# Reshaping a minibinder against a Streptomyces FAD/NAD(P)-binding protein

A glutamate on one of the target's helices stood out in this site, because both helices of the starting binder converged on it. The target was an FAD/NAD(P)-binding domain-containing protein from Streptomyces sp. ERV7, possibly a single domain of it, and the binder was a 64-residue minibinder. All structures and binding outcomes here were computed, and none came from measurement.

Target sequence: MVYALGSRAETTAVPGAAEYAHTIADFEQAVRLRHRVAEIASGGTLAVVGGGLTGVEAAAELAESHPGLRVRLFTGAEDVGAGLSPRARRHLRHALDRLGIGVHPNTAVTAVRPDGLATRDGASFAADAVVWTAGFRVPGPATTASSSSPAPTTARVPSC

Starting binder: MSEEERLRRIEEKIEAFIERMKRRLDLYAKVIRDNGGGMSPSELAEEIIFDLLFSLYIFIVLIL

The predicted pose of the binder on its target:
């Protein structure tokens, strides 16, 4: 079963995310993102939020299909690909680096605005569109719970 | 735009997607090979299957 429901729960927890971010698992929002991306001038910026494999894939696809746009990937985790070994994560990071994708680890997004996003450290990042991928998946519940964020009240593993 | 031009653009997008998918599968082969001590094999397979389906979804909705 494709797990498309997590994006709504994640976007209501972050101010502005439901209003201004595009959750690509939601078909209507993905269509709006397609139209928005077509309007962005060369040199514009796409922010992708979420460091799981879904976020890495969204960032890579958007960067490769739109070479005139700058893609930045934000995750609250120390690195992309949580749950993978350090060596496996290095392959993901090398792939993102090869595509020119700017990776912002340890950068929890705390608000989304029409022209960008804000982070827990108080920084603001301009972006012409924000793509929200955090919460697309629920990790396996049993023996991997200890690899989750220490704070989730559900079985989900948010990556903002 | 003529129908022929529209079809040609779709063909070009499909060919580009095939090339990206080849690179994606090569990446996943490396991730699988080097994920010793990480996620279990069955969990990793589920992640990869979902990600391949998600890539196709992204292509259909956002790119094509």

That glutamate was the target's Glu57. It formed a salt bridge with the binder's Arg24 and hydrogen bonds with its Tyr28 and Ser55, while the binder's Asp51 placed a like charge nearby. The binder's helix 1 also ran past the target's Glu61, Glu64, His91 and Leu92, and its helix 2 reached toward the target's Ile24 and Phe27.

Each variant carried one mutation and was compared with the working design, meaning the best design up to that point.

## Helix 2 beside the target's Arg137

With F50D, the binder's predicted grip on the target was tighter than before. Phe50 had leaned against the target's Arg137, whereas the aspartate found no lasting partner. Elsewhere, the binder's Tyr28 settled against the target's Glu57, its Leu44 met the target's Leu84, and its Asp51 gained a hydrogen bond to the target's Thr54. The binder's Lys13 also escaped the like charge of the target's Arg34, although its Glu47 lost a salt bridge to Arg137.

The benefit may therefore have come from a small resettling of the interface, since the new side chain made no steady contact of its own. F50D became the working design.

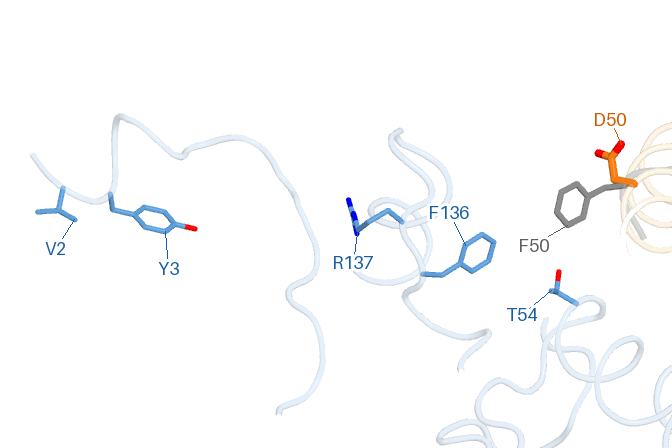
F50D near the target's Thr54, Phe136 and Arg137, with the old side chain in gray, the new one in orange and target residues in blue. Each close-up shows one of several predicted models, with close polar atoms joined by dashes; the text follows the consensus of the predictions, so the two can differ.

## The contact face of helix 1

In a word, the prediction for F17Y was neutral. Both phenylalanine and tyrosine rested against the target's Glu61, and the added hydroxyl made no hydrogen bond to the target. A few contacts shifted elsewhere, but the shared ring apparently did the same job in both. The working design kept Phe17.

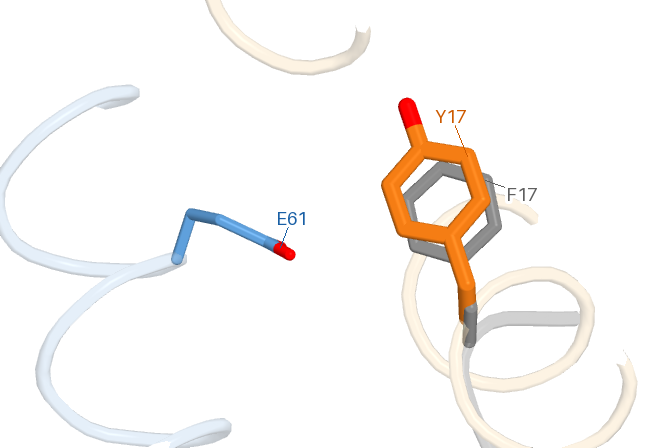
F17Y beside the target's Glu61.

When introduced into this binder, D34E had essentially no effect on modelled binding. Asp34 lay against the target's Arg87 and His91, hydrogen-bonded to His91, and used its backbone to bond to the target's Ser85. Glutamate reproduced all of this, suggesting that the site could accommodate an acidic side chain of either length. Asp34 stayed.

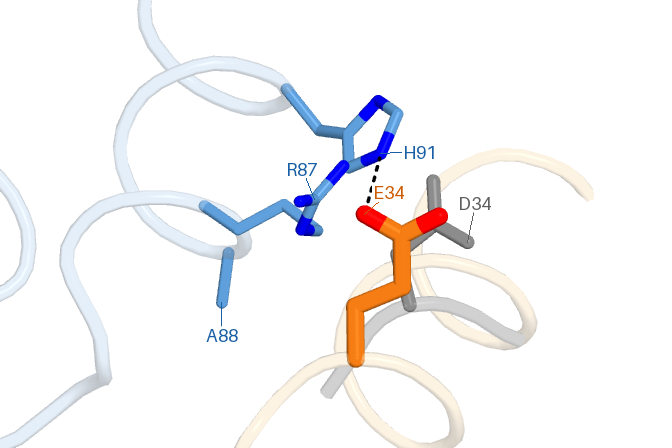
D34E with the target's Arg87, Ala88 and His91.

The V31W variant, set against the working design, was predicted to be a far weaker binder. Val31, on helix 1, had nestled against the target's Leu84 and Leu92. With tryptophan there, the complex could not be modelled reliably, so no new contacts could be read. A plausible inference is that valine fitted this hydrophobic spot closely and the large indole did not. The mutation was dropped.

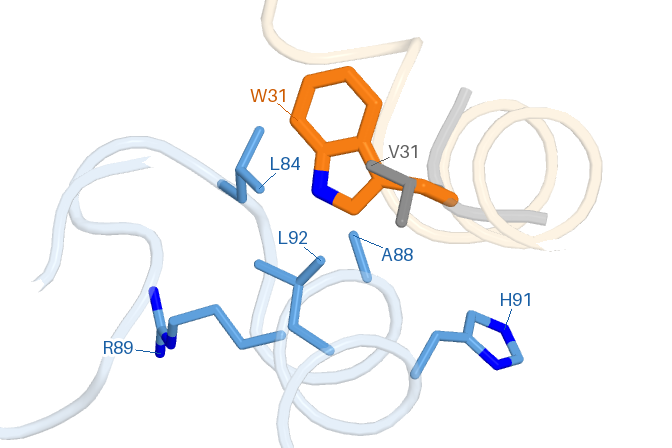
V31W laid onto the earlier design's pose, with the target's Leu84, Ala88, His91 and Leu92.

Against the target, the L27I variant performed on par with the working design in the predictions. Leu27 had touched the target's His91, Leu92 and Ala95. Isoleucine, equally hydrophobic but branched closer to the backbone, kept His91 and Ala95 and let go of Leu92. That loss seemed to cost little, and Leu27 was retained.

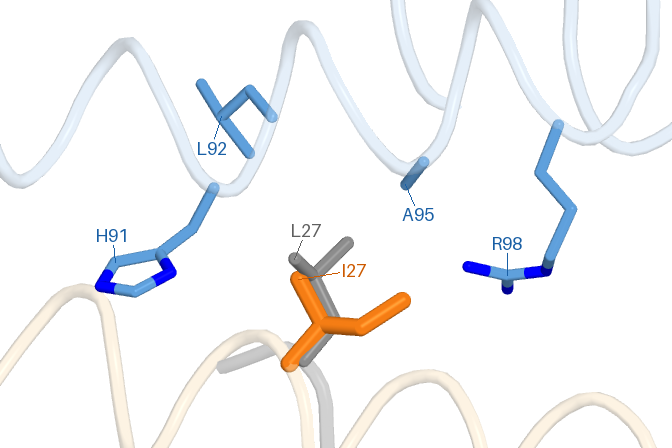
L27I with the target's His91, Leu92, Ala95 and Arg98.

## Along helix 2

The L62R variant's computed grip was far tighter than before. Leu62, near the binder's C-terminus, had sat against the target's Ala30, Leu33 and Arg34. Arginine engaged a different patch, lying along the target's Ser65 and His66 and hydrogen-bonding to the backbone of Ser65. The binder's Arg24 also gained contact with the target's Ala60 and Glu61, while some contacts lapsed, including a hydrogen bond from the binder's Tyr57 to the backbone of the target's Ile24.

Arginine combines a long stem that can lie on a surface with a tip that donates hydrogen bonds, which probably suited this polar patch. L62R joined F50D in the working design.

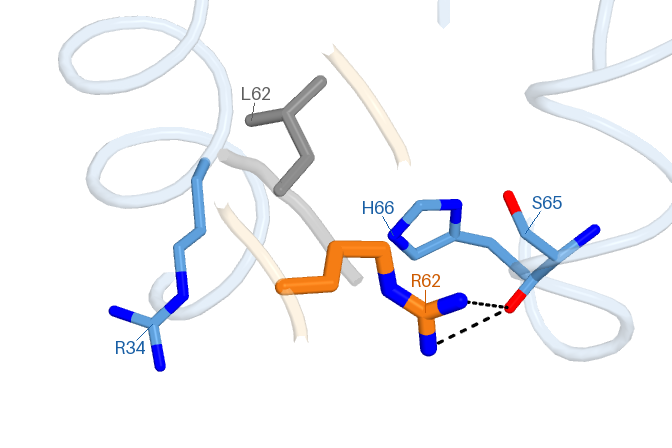
L62R with the target's Arg34, Ser65 and His66, the old binder laid onto the new pose.

For S55H, the predicted verdict was much worse. The binder's Ser55 had hydrogen-bonded to the target's Glu57 while tucked against both Glu57 and Glu61. The histidine variant yielded no trustworthy binding arrangement. Histidine can also donate a hydrogen bond, but its ring probably could not do so from the space that a serine occupied. Ser55 remained.

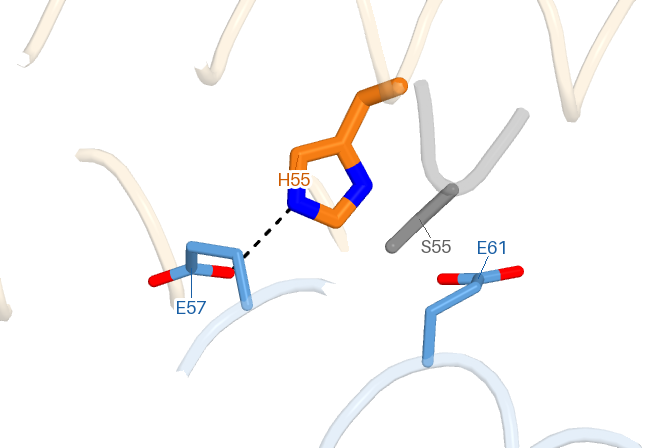
S55H beside the target's Glu57 and Glu61.

Introducing I60Y impaired predicted binding. The binder's Ile60 had touched the target's Phe27, and tyrosine touched the same residue, so the contacts did not explain the decline. Offering an aromatic partner to an aromatic target residue was no advantage here, and the working design kept isoleucine.

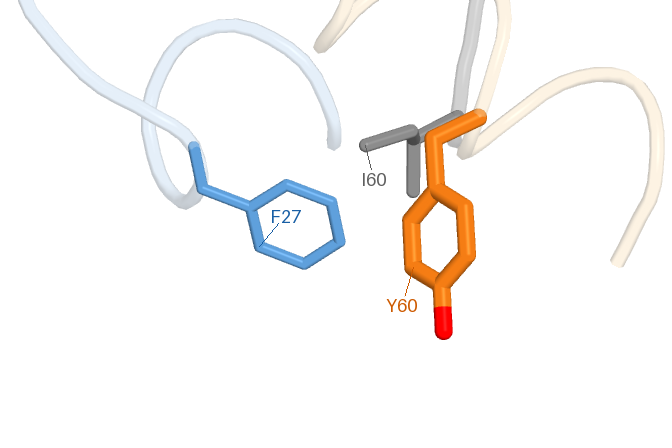
I60Y beside the target's Phe27.

Set against the working design, the E47M variant was expected to bind far more weakly. The binder's Glu47 had rested on the target's Leu53, which methionine only grazed. A hydrophobic side chain might seem the natural partner for leucine, yet this one made less contact. So modest a change hardly accounted for so large a drop, and the cause remained unclear. Glu47 was kept.

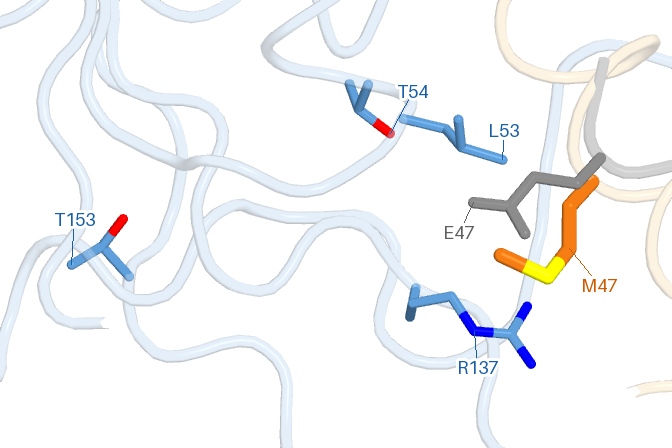
E47M with the target's Leu53, Thr54, Arg137 and Thr153.

The F54T variant performed about as well as the working design in the calculations. The binder's Phe54 had spread across the target's Ile24, Ala25, Thr54 and Phe136, whereas the much smaller threonine reached only Ile24. The ring's wider contacts apparently added little, a reminder that a well-connected side chain need not be an essential one. With no gain from the swap, Phe54 stayed.

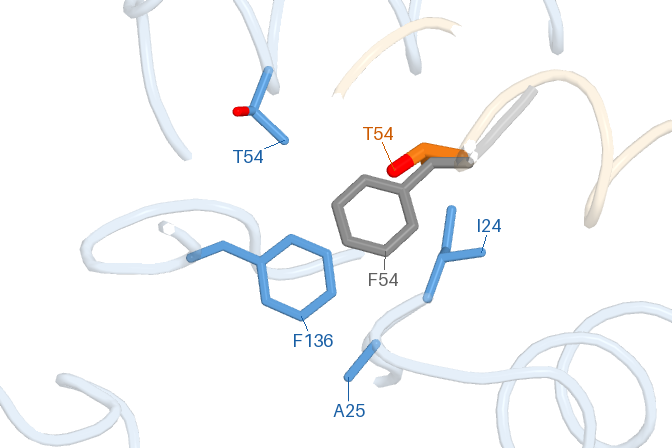
F54T with the target's Ile24, Ala25, Thr54 and Phe136.

## The patches around the target's Leu84 and Leu53

With V31A, the predicted grip was far looser than before. In the current working design, the binder's Val31 touched the target's Leu92. The alanine variant could not be placed on the target with any certainty. Since shrinking the residue had now hurt as well as enlarging it, the position probably needed enough hydrocarbon to fill the space without crowding it. Valine was retained.

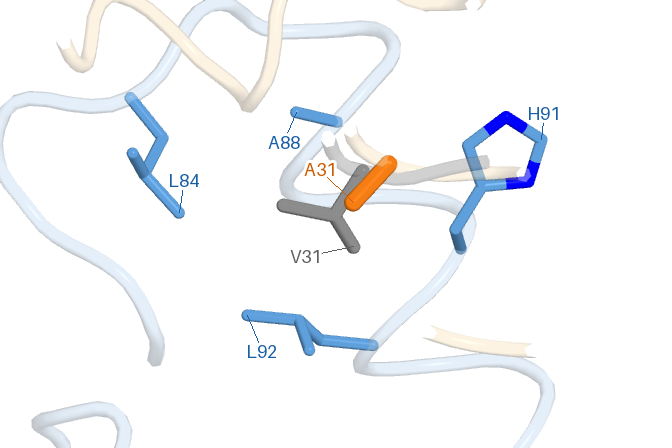
V31A laid onto the earlier design's pose, with the target's Leu84, Ala88, His91 and Leu92.

Summed up briefly, N35W was predicted to be much worse. Asn35, in the loop between the binder's helices, had lain against the target's Leu84 and hydrogen-bonded to the backbone of its Ser85. No dependable model of the complex emerged with tryptophan. The compact amide likely suited a close approach to the target's main chain, which a bulky ring would struggle to reproduce. Asn35 stayed.

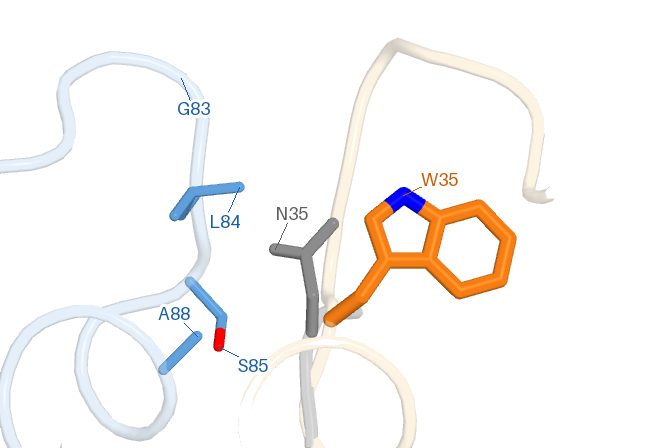
N35W with the target's Gly83, Leu84, Ser85 and Ala88.

When placed in helix 2, D51Y severely impaired modelled binding. The binder's Asp51 had touched the target's Thr54 and Glu57, hydrogen-bonding to both the side chain and the backbone of Thr54. Tyrosine gave up those bonds and lay against the target's Leu53 and Glu57. The binder's Leu52 also lost contact with Glu57, and its Arg62 with the target's His66. The ring may have been too bulky to let the helix sit as before. The mutation was discarded.

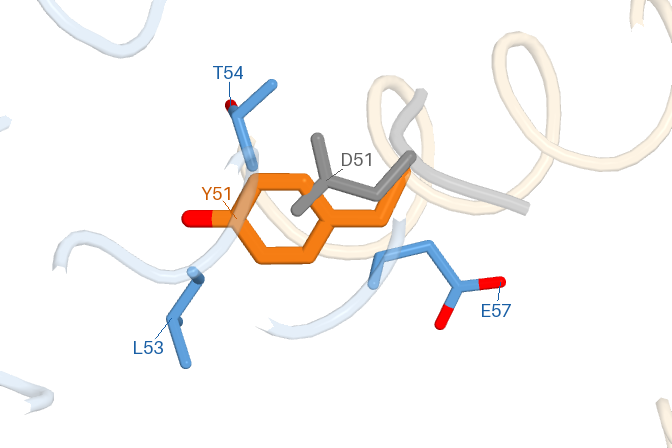
D51Y with the target's Leu53, Thr54 and Glu57.

The V31F variant, compared with the working design, was a far weaker binder by prediction. Valine's contact with the target's Leu92 gave way to a complex too uncertain to interpret. Phenylalanine is thoroughly hydrophobic and smaller than tryptophan, so this outcome strengthened the inference that size and shape mattered at this helix 1 position. Val31 again remained.

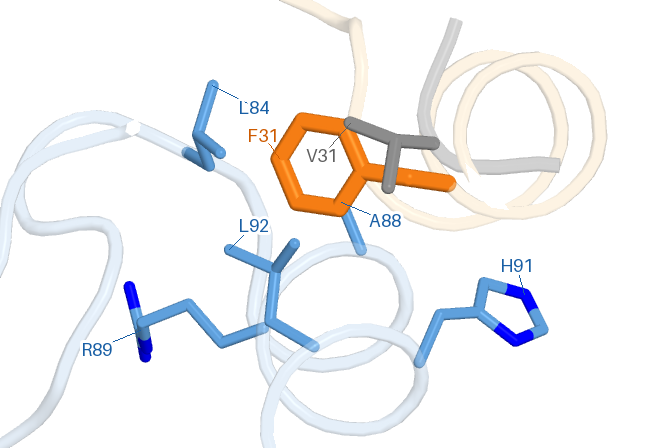
V31F laid onto the earlier design's pose, with the target's Leu84, Ala88, His91 and Leu92.

Against the target, the D51A variant was predicted to perform better than the working design. Alanine surrendered the aspartate's hydrogen bonds to the target's Thr54 and sat against its Leu53 and Glu57. The binder's Met39, Phe54 and Ile58 gained contacts with the target's Leu84, Thr133 and Ala58, respectively. Some others lapsed, including that between the binder's Glu47 and the target's Leu53.

Tyrosine had lost the same hydrogen bonds and touched the same residues, which pointed to size as the difference. Alanine probably helped by removing a negative charge beside Glu57 without adding bulk. D51A was carried forward.

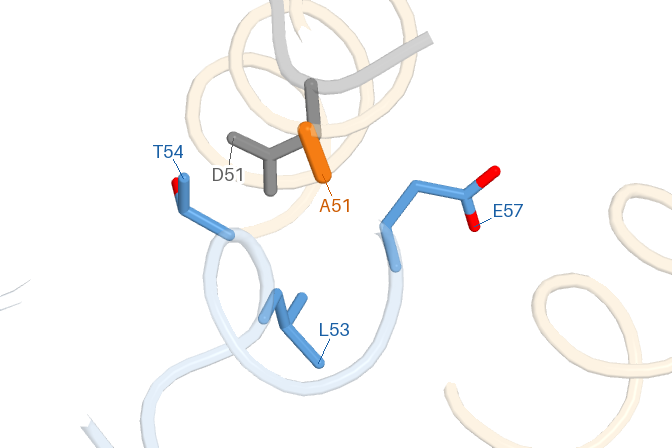
D51A with the target's Leu53, Thr54 and Glu57.

## Helix 2 beside the target's Phe27

The Y57L variant's predicted grip was no tighter or looser than before. The binder's Tyr57 had covered the target's Ile24, Asp26 and Phe27. Leucine kept those contacts and added the target's Ala30, while the binder's Ile60 lost touch with Phe27. Either an aromatic or an aliphatic side chain seemed able to cover this surface, and Tyr57 stayed.

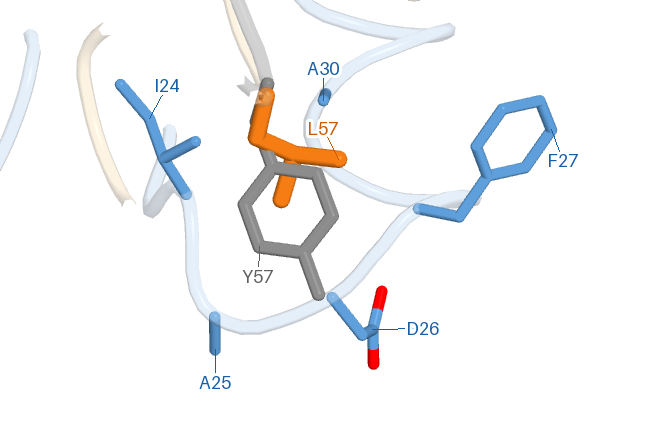
Y57L with the target's Ile24, Ala25, Asp26, Phe27 and Ala30.

## The whole interface

The best design overall carried F50D, D51A and L62R, all in helix 2. It was predicted to bind far better than the starting binder, and its interface was modelled with confidence.

Final binder: MSEEERLRRIEEKIEAFIERMKRRLDLYAKVIRDNGGGMSPSELAEEIIDALLFSLYIFIVRIL

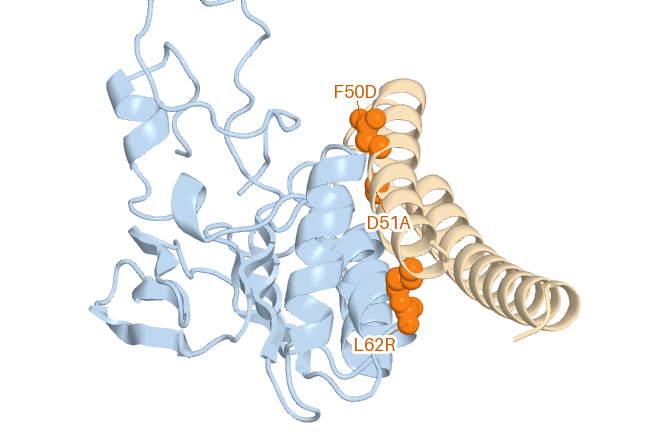
The final complex, with the target in pale blue, the binder in pale orange and the side chains that differ from the start as orange spheres.

The predictions favored meeting the target's acidic Glu57, Glu61 and Glu64 with positive charges and hydrogen-bond donors. The binder's Arg20, Arg23, Arg24 and Tyr28 supplied these, though none was mutated to test its contribution. Close to Glu57, the models preferred small side chains on the binder: serine at 55 and alanine at 51.

Around the target's Leu84, Ser85 and Leu92, the predictions favored valine at binder position 31 and asparagine at 35. Toward the other end of the site, they strongly favored arginine over leucine at 62, where it reached the target's Ser65 and His66. They also preferred aspartate at 50, glutamate at 47 and isoleucine at 60, for reasons the contacts left unclear. Binder positions 17, 27, 34, 54 and 57 each tolerated the one alternative tried.

The clearest thing to avoid, by these predictions, was a ring in place of a compact side chain, which lowered computed binding at binder positions 31, 35, 51, 55 and 60. Smaller was not always safer, however, since alanine at 31 was also strongly disfavored.